# Designing a minibinder for a Popillia japonica H15 domain-containing protein

The target is an H15 domain-containing protein from Popillia japonica: MAPPNKQSLRTAKLALAAITELRDDGQPATTDTISRHIQEEFDVSDKEVAKYLSKALEKGVAFGAIKQMNGRYYLGSVVDGIREHRRRRHSKKGRRRRRRRRSRH

The starting minibinder is: MMVKLKLEKLQSSSGNIAYKYSDIEDPDDFVITYEDPSIKNEPYDKVIEIITPEVEKEDFEFLKVFMVTTSELKQQ

Folding the sequences together gives this model.
């Protein structure tokens, strides 16, 4: 029942902002350039960034908010990512999930 | 801790689309984004699609941050 870490969530927000600003400056967004941008432009300690950035990027990619190719990061869309994931799953009208109820742990 | 989410695709009477993601057990805990962010003044009452995944509560907190932040950055 631990609440989410506020610094982790802030790092996620700042990572998205850094990716956007690096793109607008014509610079590649890598883990290193994103980290440096957050430290320098948003005045965040290197320890805080080192602790939380990797998870923020991982979650961003998992939710589609961030696209990753060849070690570089780009902005994505959470809505498109969720919709793309749903479209891949077969969801035929009339199919039933049996099962259910016997769940062992 | 796992929470059950309701991920809704909503449509207004004029056909505009919004996406609302909420905690089923705490409906005031939600995020919404609009395909056309200039059109927020009408009700989005028609439910087109619903997905009800179960996720970690931490993941929902990240999802909310990502939805809000990407929406803000698109409107810059």
């Amino acid at each position: 029942m631990a609440p989410p870490n506020k610094q982790s969530l802030r790092t996620a927000k700042l990572a998205l902002a850094a990716i956007t600003e690096l793109r607008d400056d014509g610079q590649p967004a890598t883990t290193d350039t994103i980290s440096r941008h957050i430290q320098e432009e948003f005045d965040v300690s290197d320890k805080e960034v080192a602790k939380y950035l990797s998870k923020a990027l991982e979650k961003g990619v998992a939710f589609g908010a961030i696209k990753q190719m060849n070690g570089r990061y780009y902005l994505g869309s959470v809505v498109d990512g969720i919709r793309e994931h749903r479209r891949r799953r077969h969801s035929k009208k009339g199919r039933r999930r049996r099962r259910r109820r016997r769940s062992r742990h | 801790m796992m929470v059950k989410l309701k991920l809704e695709k909503l449509q207004s009477s004029s056909g505009n689309i919004a996406y609302k993601y909420s905690d089923i057990e705490d409906p005031d805990d939600f995020v919404i984004t609009y395909e056309d962010p200039s059109i927020k003044n009408e009700p989005y009452d028609k439910v087109i699609e619903i997905i009800t995944p179960e996720v970690e509560k931490e993941d929902f907190e990240f999802l909310k941050v990502f939805m809000v932040t990407t929406s803000e950055l698109k409107q810059q």

All structures and outcomes here are computed predictions, and none has been confirmed by experiment.

## 1. Thr33Leu/Phe66Trp

Problem: Thr33, on the binder's third strand, grazes target Val79. Phe66, on its helix, nestles among target Ala12, Leu16, Lys59, Gly60, Phe63 and Ala65. What does Thr33Leu/Phe66Trp do?

Solution: Predicted affinity falls sharply, and the starting design remains the running best. The variant has no reliable placement on the target. Tryptophan may be too large for the pocket, but the two edits cannot be judged separately.

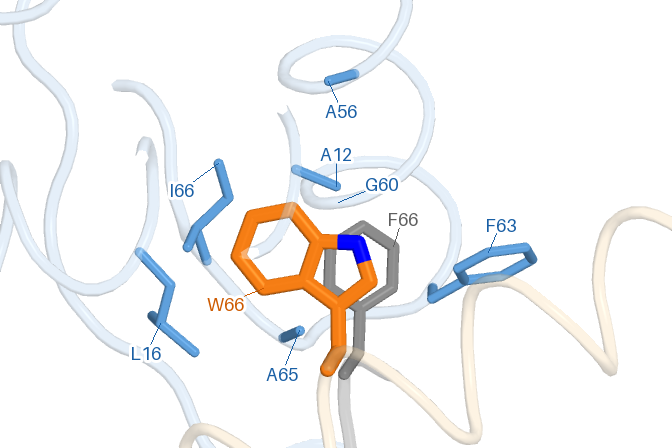
Phe66Trp, with the old side chain gray and the new one orange, sits among blue target residues including Ala12, Leu16 and Phe63. The close-ups each come from a single predicted structure, whose polar contacts are dashed; the text follows the consensus of the predictions, so the two can differ.

## 2. Glu58Leu

Problem: Glu58, on the binder helix, forms a salt bridge with target Lys55. How does the uncharged Glu58Leu compare?

Solution: It is predicted to bind worse and is dropped. Leucine meets target Asn5 instead, and binder Ile51 loses target Arg86. The new contact probably cannot repay the lost charge pair.

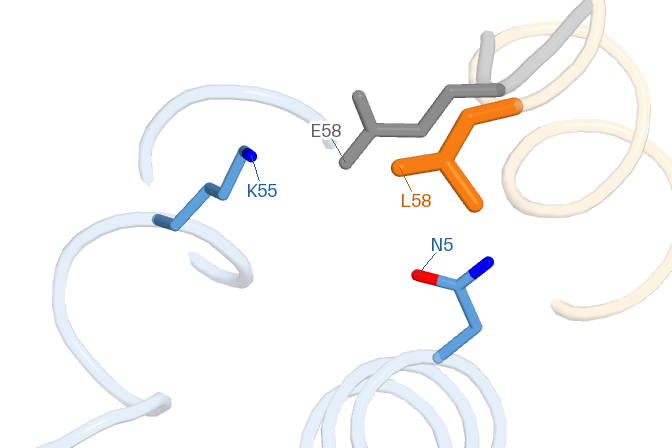
Glu58Leu is shown near target Asn5 and Lys55, with the old binder laid onto the new pose.

## 3. Leu7His/Tyr21Phe

Problem: Leu7, on the binder's first strand, rests against target Ile82. Tyr21, on the second, skims target Val78, Val79 and Ile82. What follows from Leu7His/Tyr21Phe?

Solution: Predicted affinity is about unchanged, and neither edit is kept. His7 makes no lasting contact, while Phe21 settles against Ile82, so a loss and a gain may cancel.

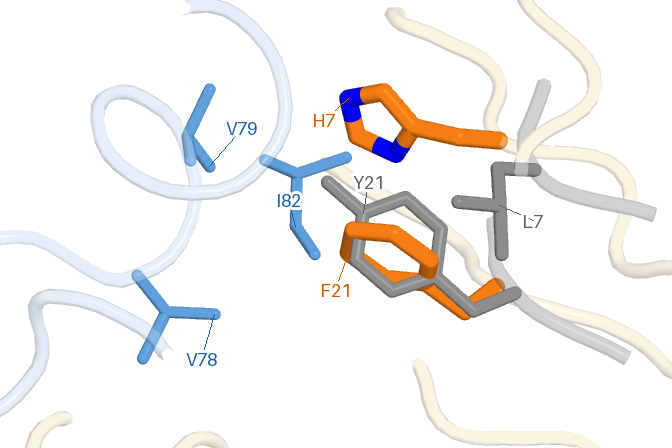
Leu7His/Tyr21Phe is shown with target Val78, Val79 and Ile82.

## 4. Phe62Glu

Problem: Phe62, on the binder helix, lies against target Ser8, Leu9, Ala12, Lys55 and Lys59. What happens when Phe62Glu puts an acid near those lysines?

Solution: The edit is predicted to impair binding and is discarded. Glu62 touches Leu9 and forms a salt bridge with Lys59, but the ring's other contacts vanish, as does the bridge from binder Glu58 to Lys55. Filling this site seems to matter more than pairing a charge.

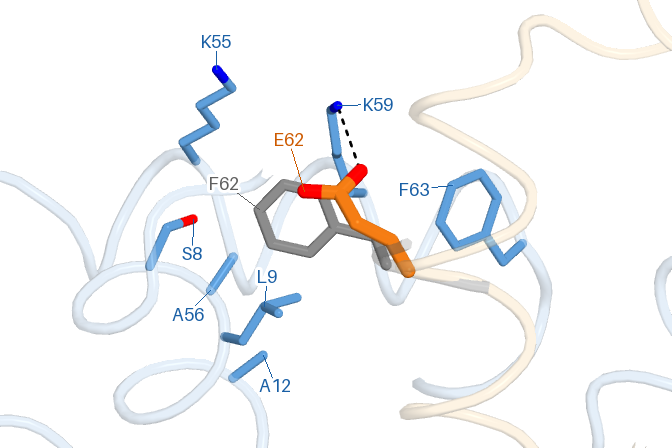
Phe62Glu appears among target Ser8, Leu9, Ala12, Lys55 and Lys59.

## 5. Glu58Gln/Glu61Val

Problem: On the binder helix, Glu58 pairs with target Lys55, and Glu61 touches target Pro4 and Leu9. How does Glu58Gln/Glu61Val fare?

Solution: This variant is predicted to bind far worse, so the running best stands. Its position on the target is uncertain. Removing two acids may weaken attraction to this lysine-rich surface, though neither edit is isolated.

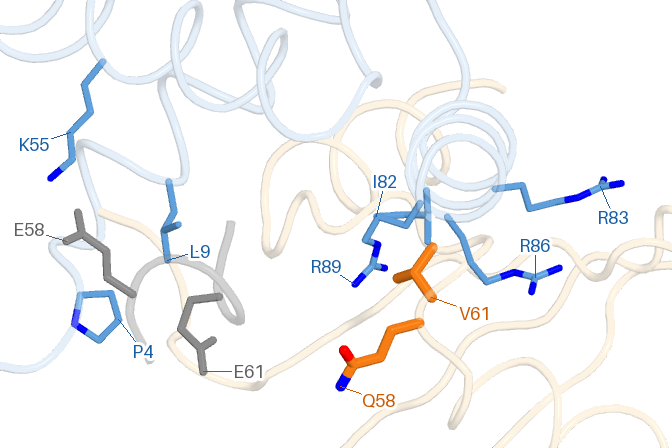
Glu58Gln/Glu61Val is laid onto the earlier design's pose, with target residues including Pro4, Leu9 and Lys55.

## 6. Phe62Ala

Problem: The ring of binder Phe62 spans from target Leu9 and Ala12 to Lys55 and Lys59. What if Phe62Ala trims it to a methyl group?

Solution: Predicted affinity falls steeply, and Phe62 stays. No dependable complex emerges. Alanine presumably leaves a cavity that even glutamate partly fills.

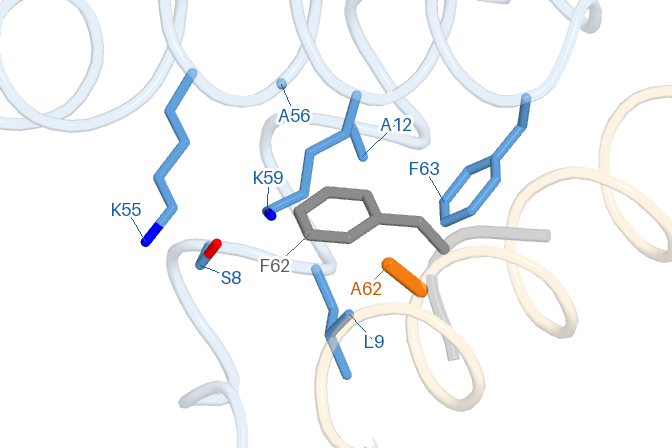
Phe62Ala is shown with target Leu9, Ala12, Lys55 and Lys59.

## 7. Leu73Ser

Problem: Leu73, near the end of the binder helix, covers target Leu16, Ala17 and Thr20. What is the effect of Leu73Ser?

Solution: It is predicted to impair binding greatly and is dropped. Serine only brushes Thr20, and is probably too short and polar to cover this mostly hydrophobic patch.

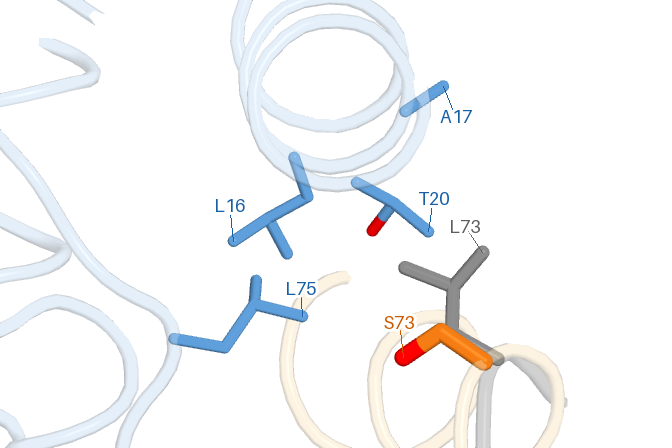
Leu73Ser faces target Leu16, Ala17, Thr20 and Leu75.

## 8. Thr70Phe

Problem: Thr70, on the binder helix, makes glancing contact with target Leu16, Ala65 and Gly76. What does the bulkier Thr70Phe do?

Solution: Predicted affinity falls, so threonine remains. The ring reaches target Leu75, Gly76 and Ser77, and binder Glu72 gains a salt bridge with target Lys13. These added contacts do not explain the decline.

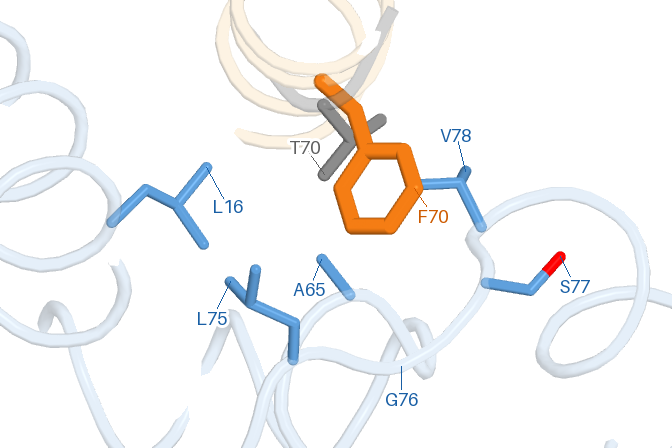
Thr70Phe is drawn with target Leu16, Ala65, Leu75, Gly76 and Ser77.

## 9. Met67Lys

Problem: Met67, on the binder helix, leans on target Val78. How does Met67Lys, similarly long but charged, compare?

Solution: The variant is predicted to bind worse and is set aside. Lysine still reaches Val78, but the binder shifts, parting its Tyr19 from target Val79 and its Phe62 from target Ser8. A charge probably sits poorly beside these valines.

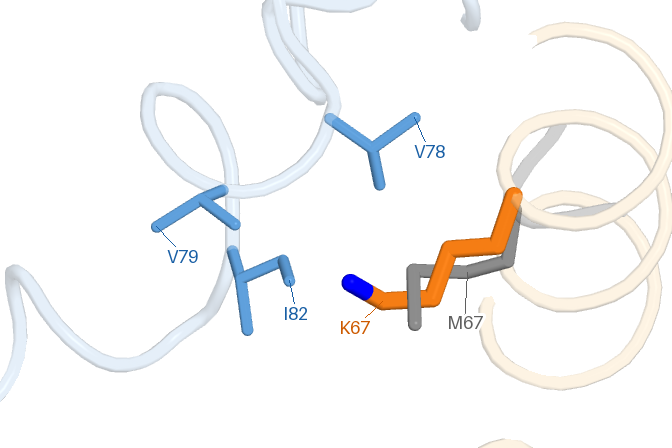
Met67Lys appears beside target Val78, Val79 and Ile82.

## 10. Lys9Glu/Tyr21Leu

Problem: Lys9, on the binder's first strand, lies near the likewise positive target Arg83. Binder Tyr21 lightly touches target Val78, Val79 and Ile82. What comes of Lys9Glu/Tyr21Leu?

Solution: Predicted affinity rises, and this variant becomes the running best. Glu9 forms a salt bridge with Arg83, while Leu21 only grazes Ile82. Binder Leu7 gains Val79, and binder Ile50 replaces Ile51 against target Arg86. Turning repulsion into attraction is a plausible cause, although neither edit is tested alone.

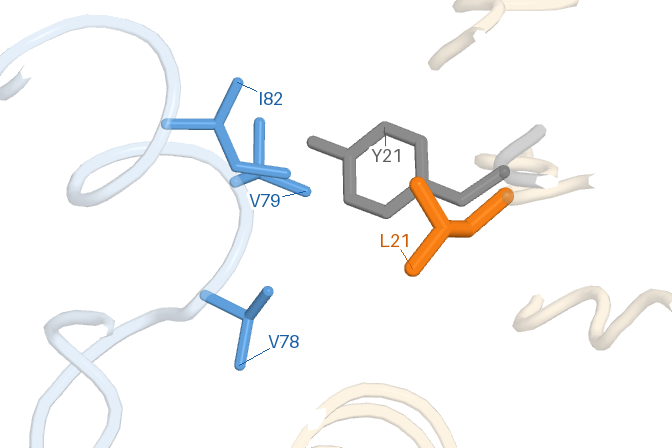
Tyr21Leu is shown with target Val78, Val79 and Ile82.

## 11. Asp59Asn/Leu73Phe

Problem: On the binder helix, Asp59 pairs with target Lys59 and touches target Phe63, while Leu73 now covers target Leu16, Ala17, Thr20 and Leu75. How does Asp59Asn/Leu73Phe fare?

Solution: It is predicted to bind far worse, and both edits are dropped. The binder cannot be placed with confidence. The lost charge, crowding by the ring, or both could be responsible.

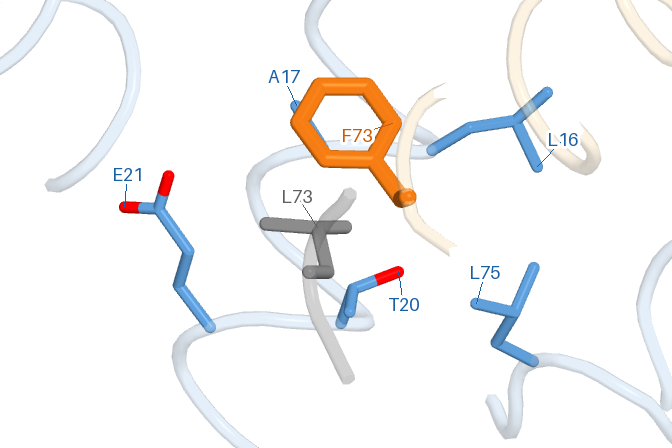
Leu73Phe lies near target Leu16, Ala17, Thr20 and Leu75.

## 12. Thr70Val

Problem: In the running best, binder Thr70 rests against target Leu16 and Leu75. What happens when Thr70Val exchanges its hydroxyl for a methyl?

Solution: Predicted affinity holds steady, and Thr70 stays. Valine touches the same residues, suggesting that compact shape matters more here than the hydroxyl.

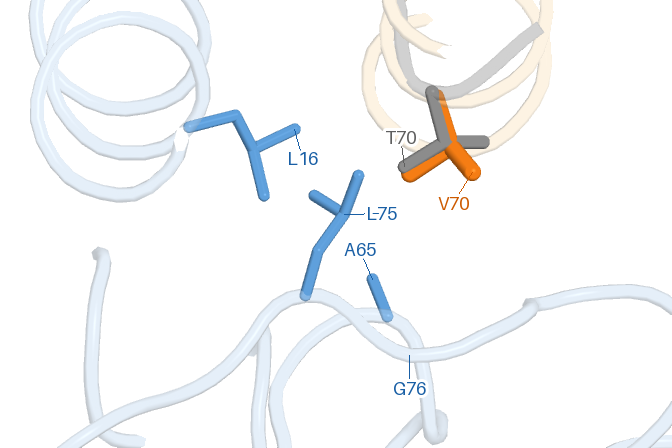
Thr70Val is drawn with target Leu16, Ala65, Leu75 and Gly76.

## 13. Phe66Met

Problem: Binder Phe66 fills the pocket lined by target Ala12, Leu16, Lys59, Gly60, Phe63 and Ala65. What does the flexible Phe66Met do there?

Solution: The variant is predicted to bind about equally well and is not adopted. Methionine gives up Ala12 and Phe63, while binder Thr70 gains Ala65 and the two chains' first methionines meet. A hydrophobic chain can apparently stand in for the ring.

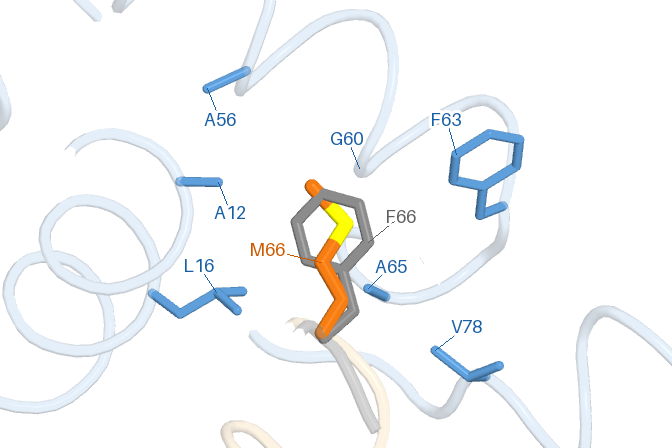
Phe66Met sits among target Ala12, Leu16, Gly60, Phe63 and Ala65.

## 14. Pro53Met

Problem: Pro53, on the binder's fourth strand, has no consistent contact with the target. What is the effect of Pro53Met?

Solution: The edit is predicted to improve binding and joins Lys9Glu/Tyr21Leu in the running best. Met53 reaches target Ile82, as does binder Ile51. Binder Glu49 gains salt bridges with target Arg83 and Arg86, while binder Ile50 leaves Arg86. Added hydrophobic cover likely helps, and removing proline may let the strand settle.

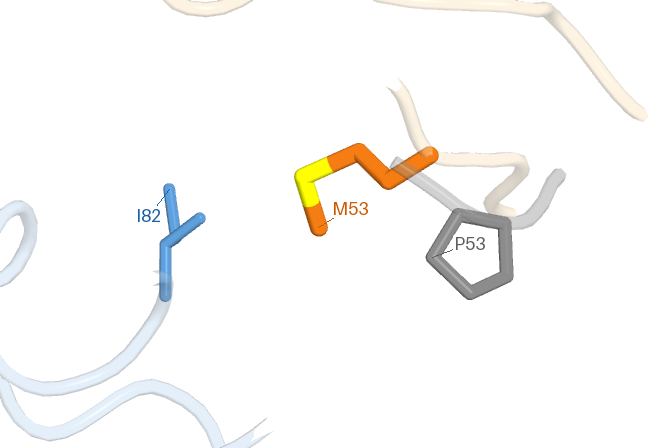
Pro53Met is shown beside target Ile82.

## 15. Phe66Met

Problem: With Met53 in place, binder Phe66 still occupies its pocket by target Ala12, Leu16 and Phe63. How does Phe66Met behave in this setting?

Solution: Predicted affinity again hardly moves, and Phe66 remains. Methionine keeps all the ring's partners except Ala12, further suggesting that the pocket does not require an aromatic residue.

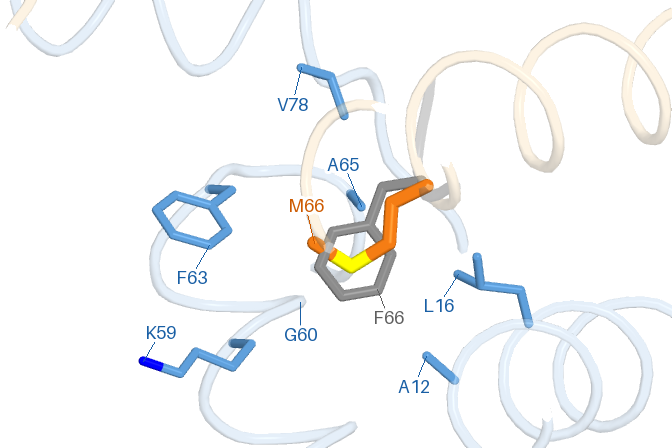
Phe66Met appears with target Ala12, Leu16, Lys59, Phe63 and Ala65.

## 16. Glu49Lys/Leu63Phe

Problem: Glu49, on the binder's fourth strand, pairs with target Arg83 and Arg86. Leu63, on the binder helix, touches target Phe63. What follows from Glu49Lys/Leu63Phe?

Solution: Together the edits are predicted to impair binding, and neither is kept. Lys49 holds no stable contact, and binder Leu7 loses target Val79. The new ring meets target Phe63, Val78 and Ile82. The lost salt bridges may outweigh that packing, but the ring's own effect is unknown.

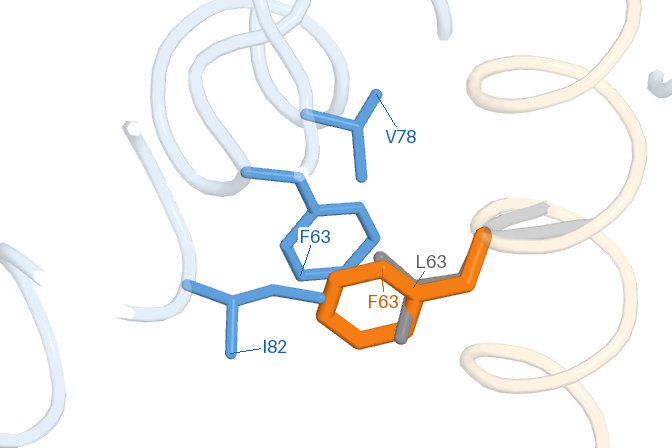
Binder Leu63Phe is drawn with target Phe63, Val78 and Ile82.

## 17. Asp36Asn

Problem: Asp36 lies in a binder loop without a regular partner on the target. What does neutralizing it with Asp36Asn do?

Solution: Predicted binding is essentially the same, and the running best stands. Asparagine also finds no partner, so this charge probably matters little to the interface.

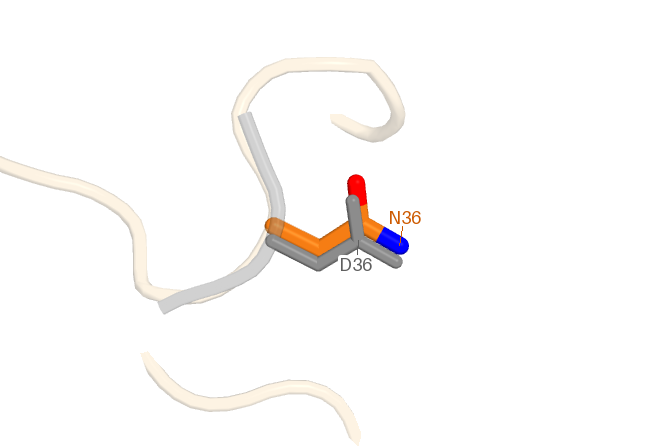
Asp36Asn is shown with no target residue near enough to draw.

## 18. Glu58Arg

Problem: Binder Glu58 now touches target Pro4 as well as pairing with target Lys55. What happens when Glu58Arg reverses its charge?

Solution: Predicted affinity falls a long way, and Glu58 stays. No trustworthy arrangement of the complex appears. Repulsion from Lys55 is a likely cause, consistent with the milder loss for neutral leucine.

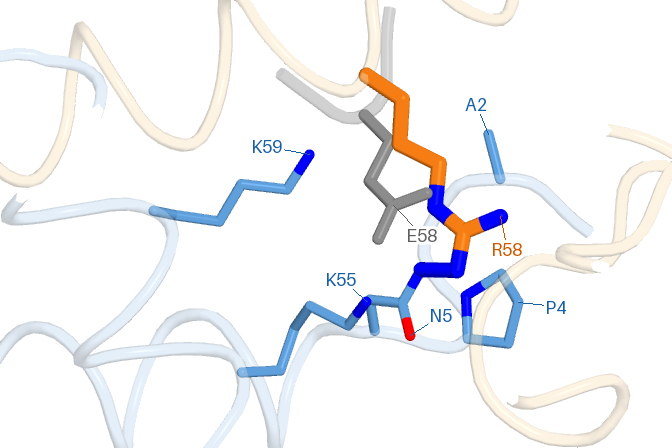
Glu58Arg is shown with target residues including Pro4, Asn5, Lys55 and Lys59.

## What this target wants

The overall best design carries Lys9Glu/Tyr21Leu/Pro53Met and is predicted to bind far better than the start. Its sequence is: MMVKLKLEELQSSSGNIAYKLSDIEDPDDFVITYEDPSIKNEPYDKVIEIITMEVEKEDFEFLKVFMVTTSELKQQ

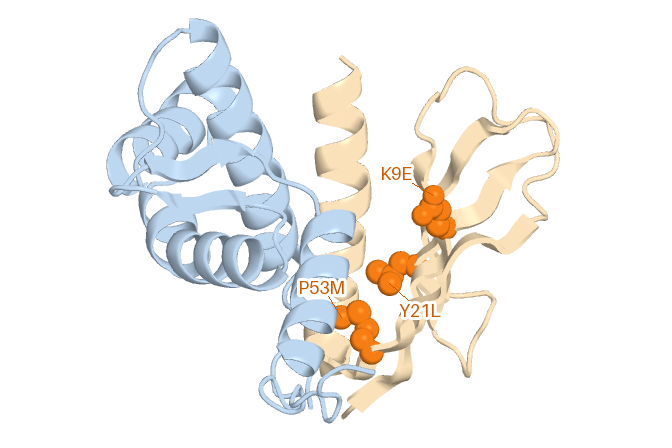
The whole final complex has the target pale blue, the binder pale orange, and the side chains that differ from the start as orange spheres.

The predictions favor a binder helix with a well-fitted hydrophobic face. Position 62 suits phenylalanine against target Leu9 and Ala12, position 66 takes phenylalanine or methionine beside target Leu16, and position 73 suits leucine over target Leu16, Ala17 and Thr20. Binder position 70 does best with compact threonine or valine, and position 67 with methionine rather than lysine.

They also favor acids facing the target's basic residues. The clearest case is binder Glu58 with target Lys55. Binder Asp59 with target Lys59, Glu9 with target Arg83, and Glu49 with target Arg83 and Arg86 fit the pattern, though those positions are edited only alongside others. On the binder's strands, hydrophobic Leu7, Ile51 and Met53 cover target Ile82.

The changes to avoid, by these predictions, are shrinking the binder's anchors at 62 and 73, putting charge at 62 or 67, adding a ring at 70, and neutralizing or reversing the interface acids. Larger rings at 66 and 73 are also suspect, though they appear only in paired edits.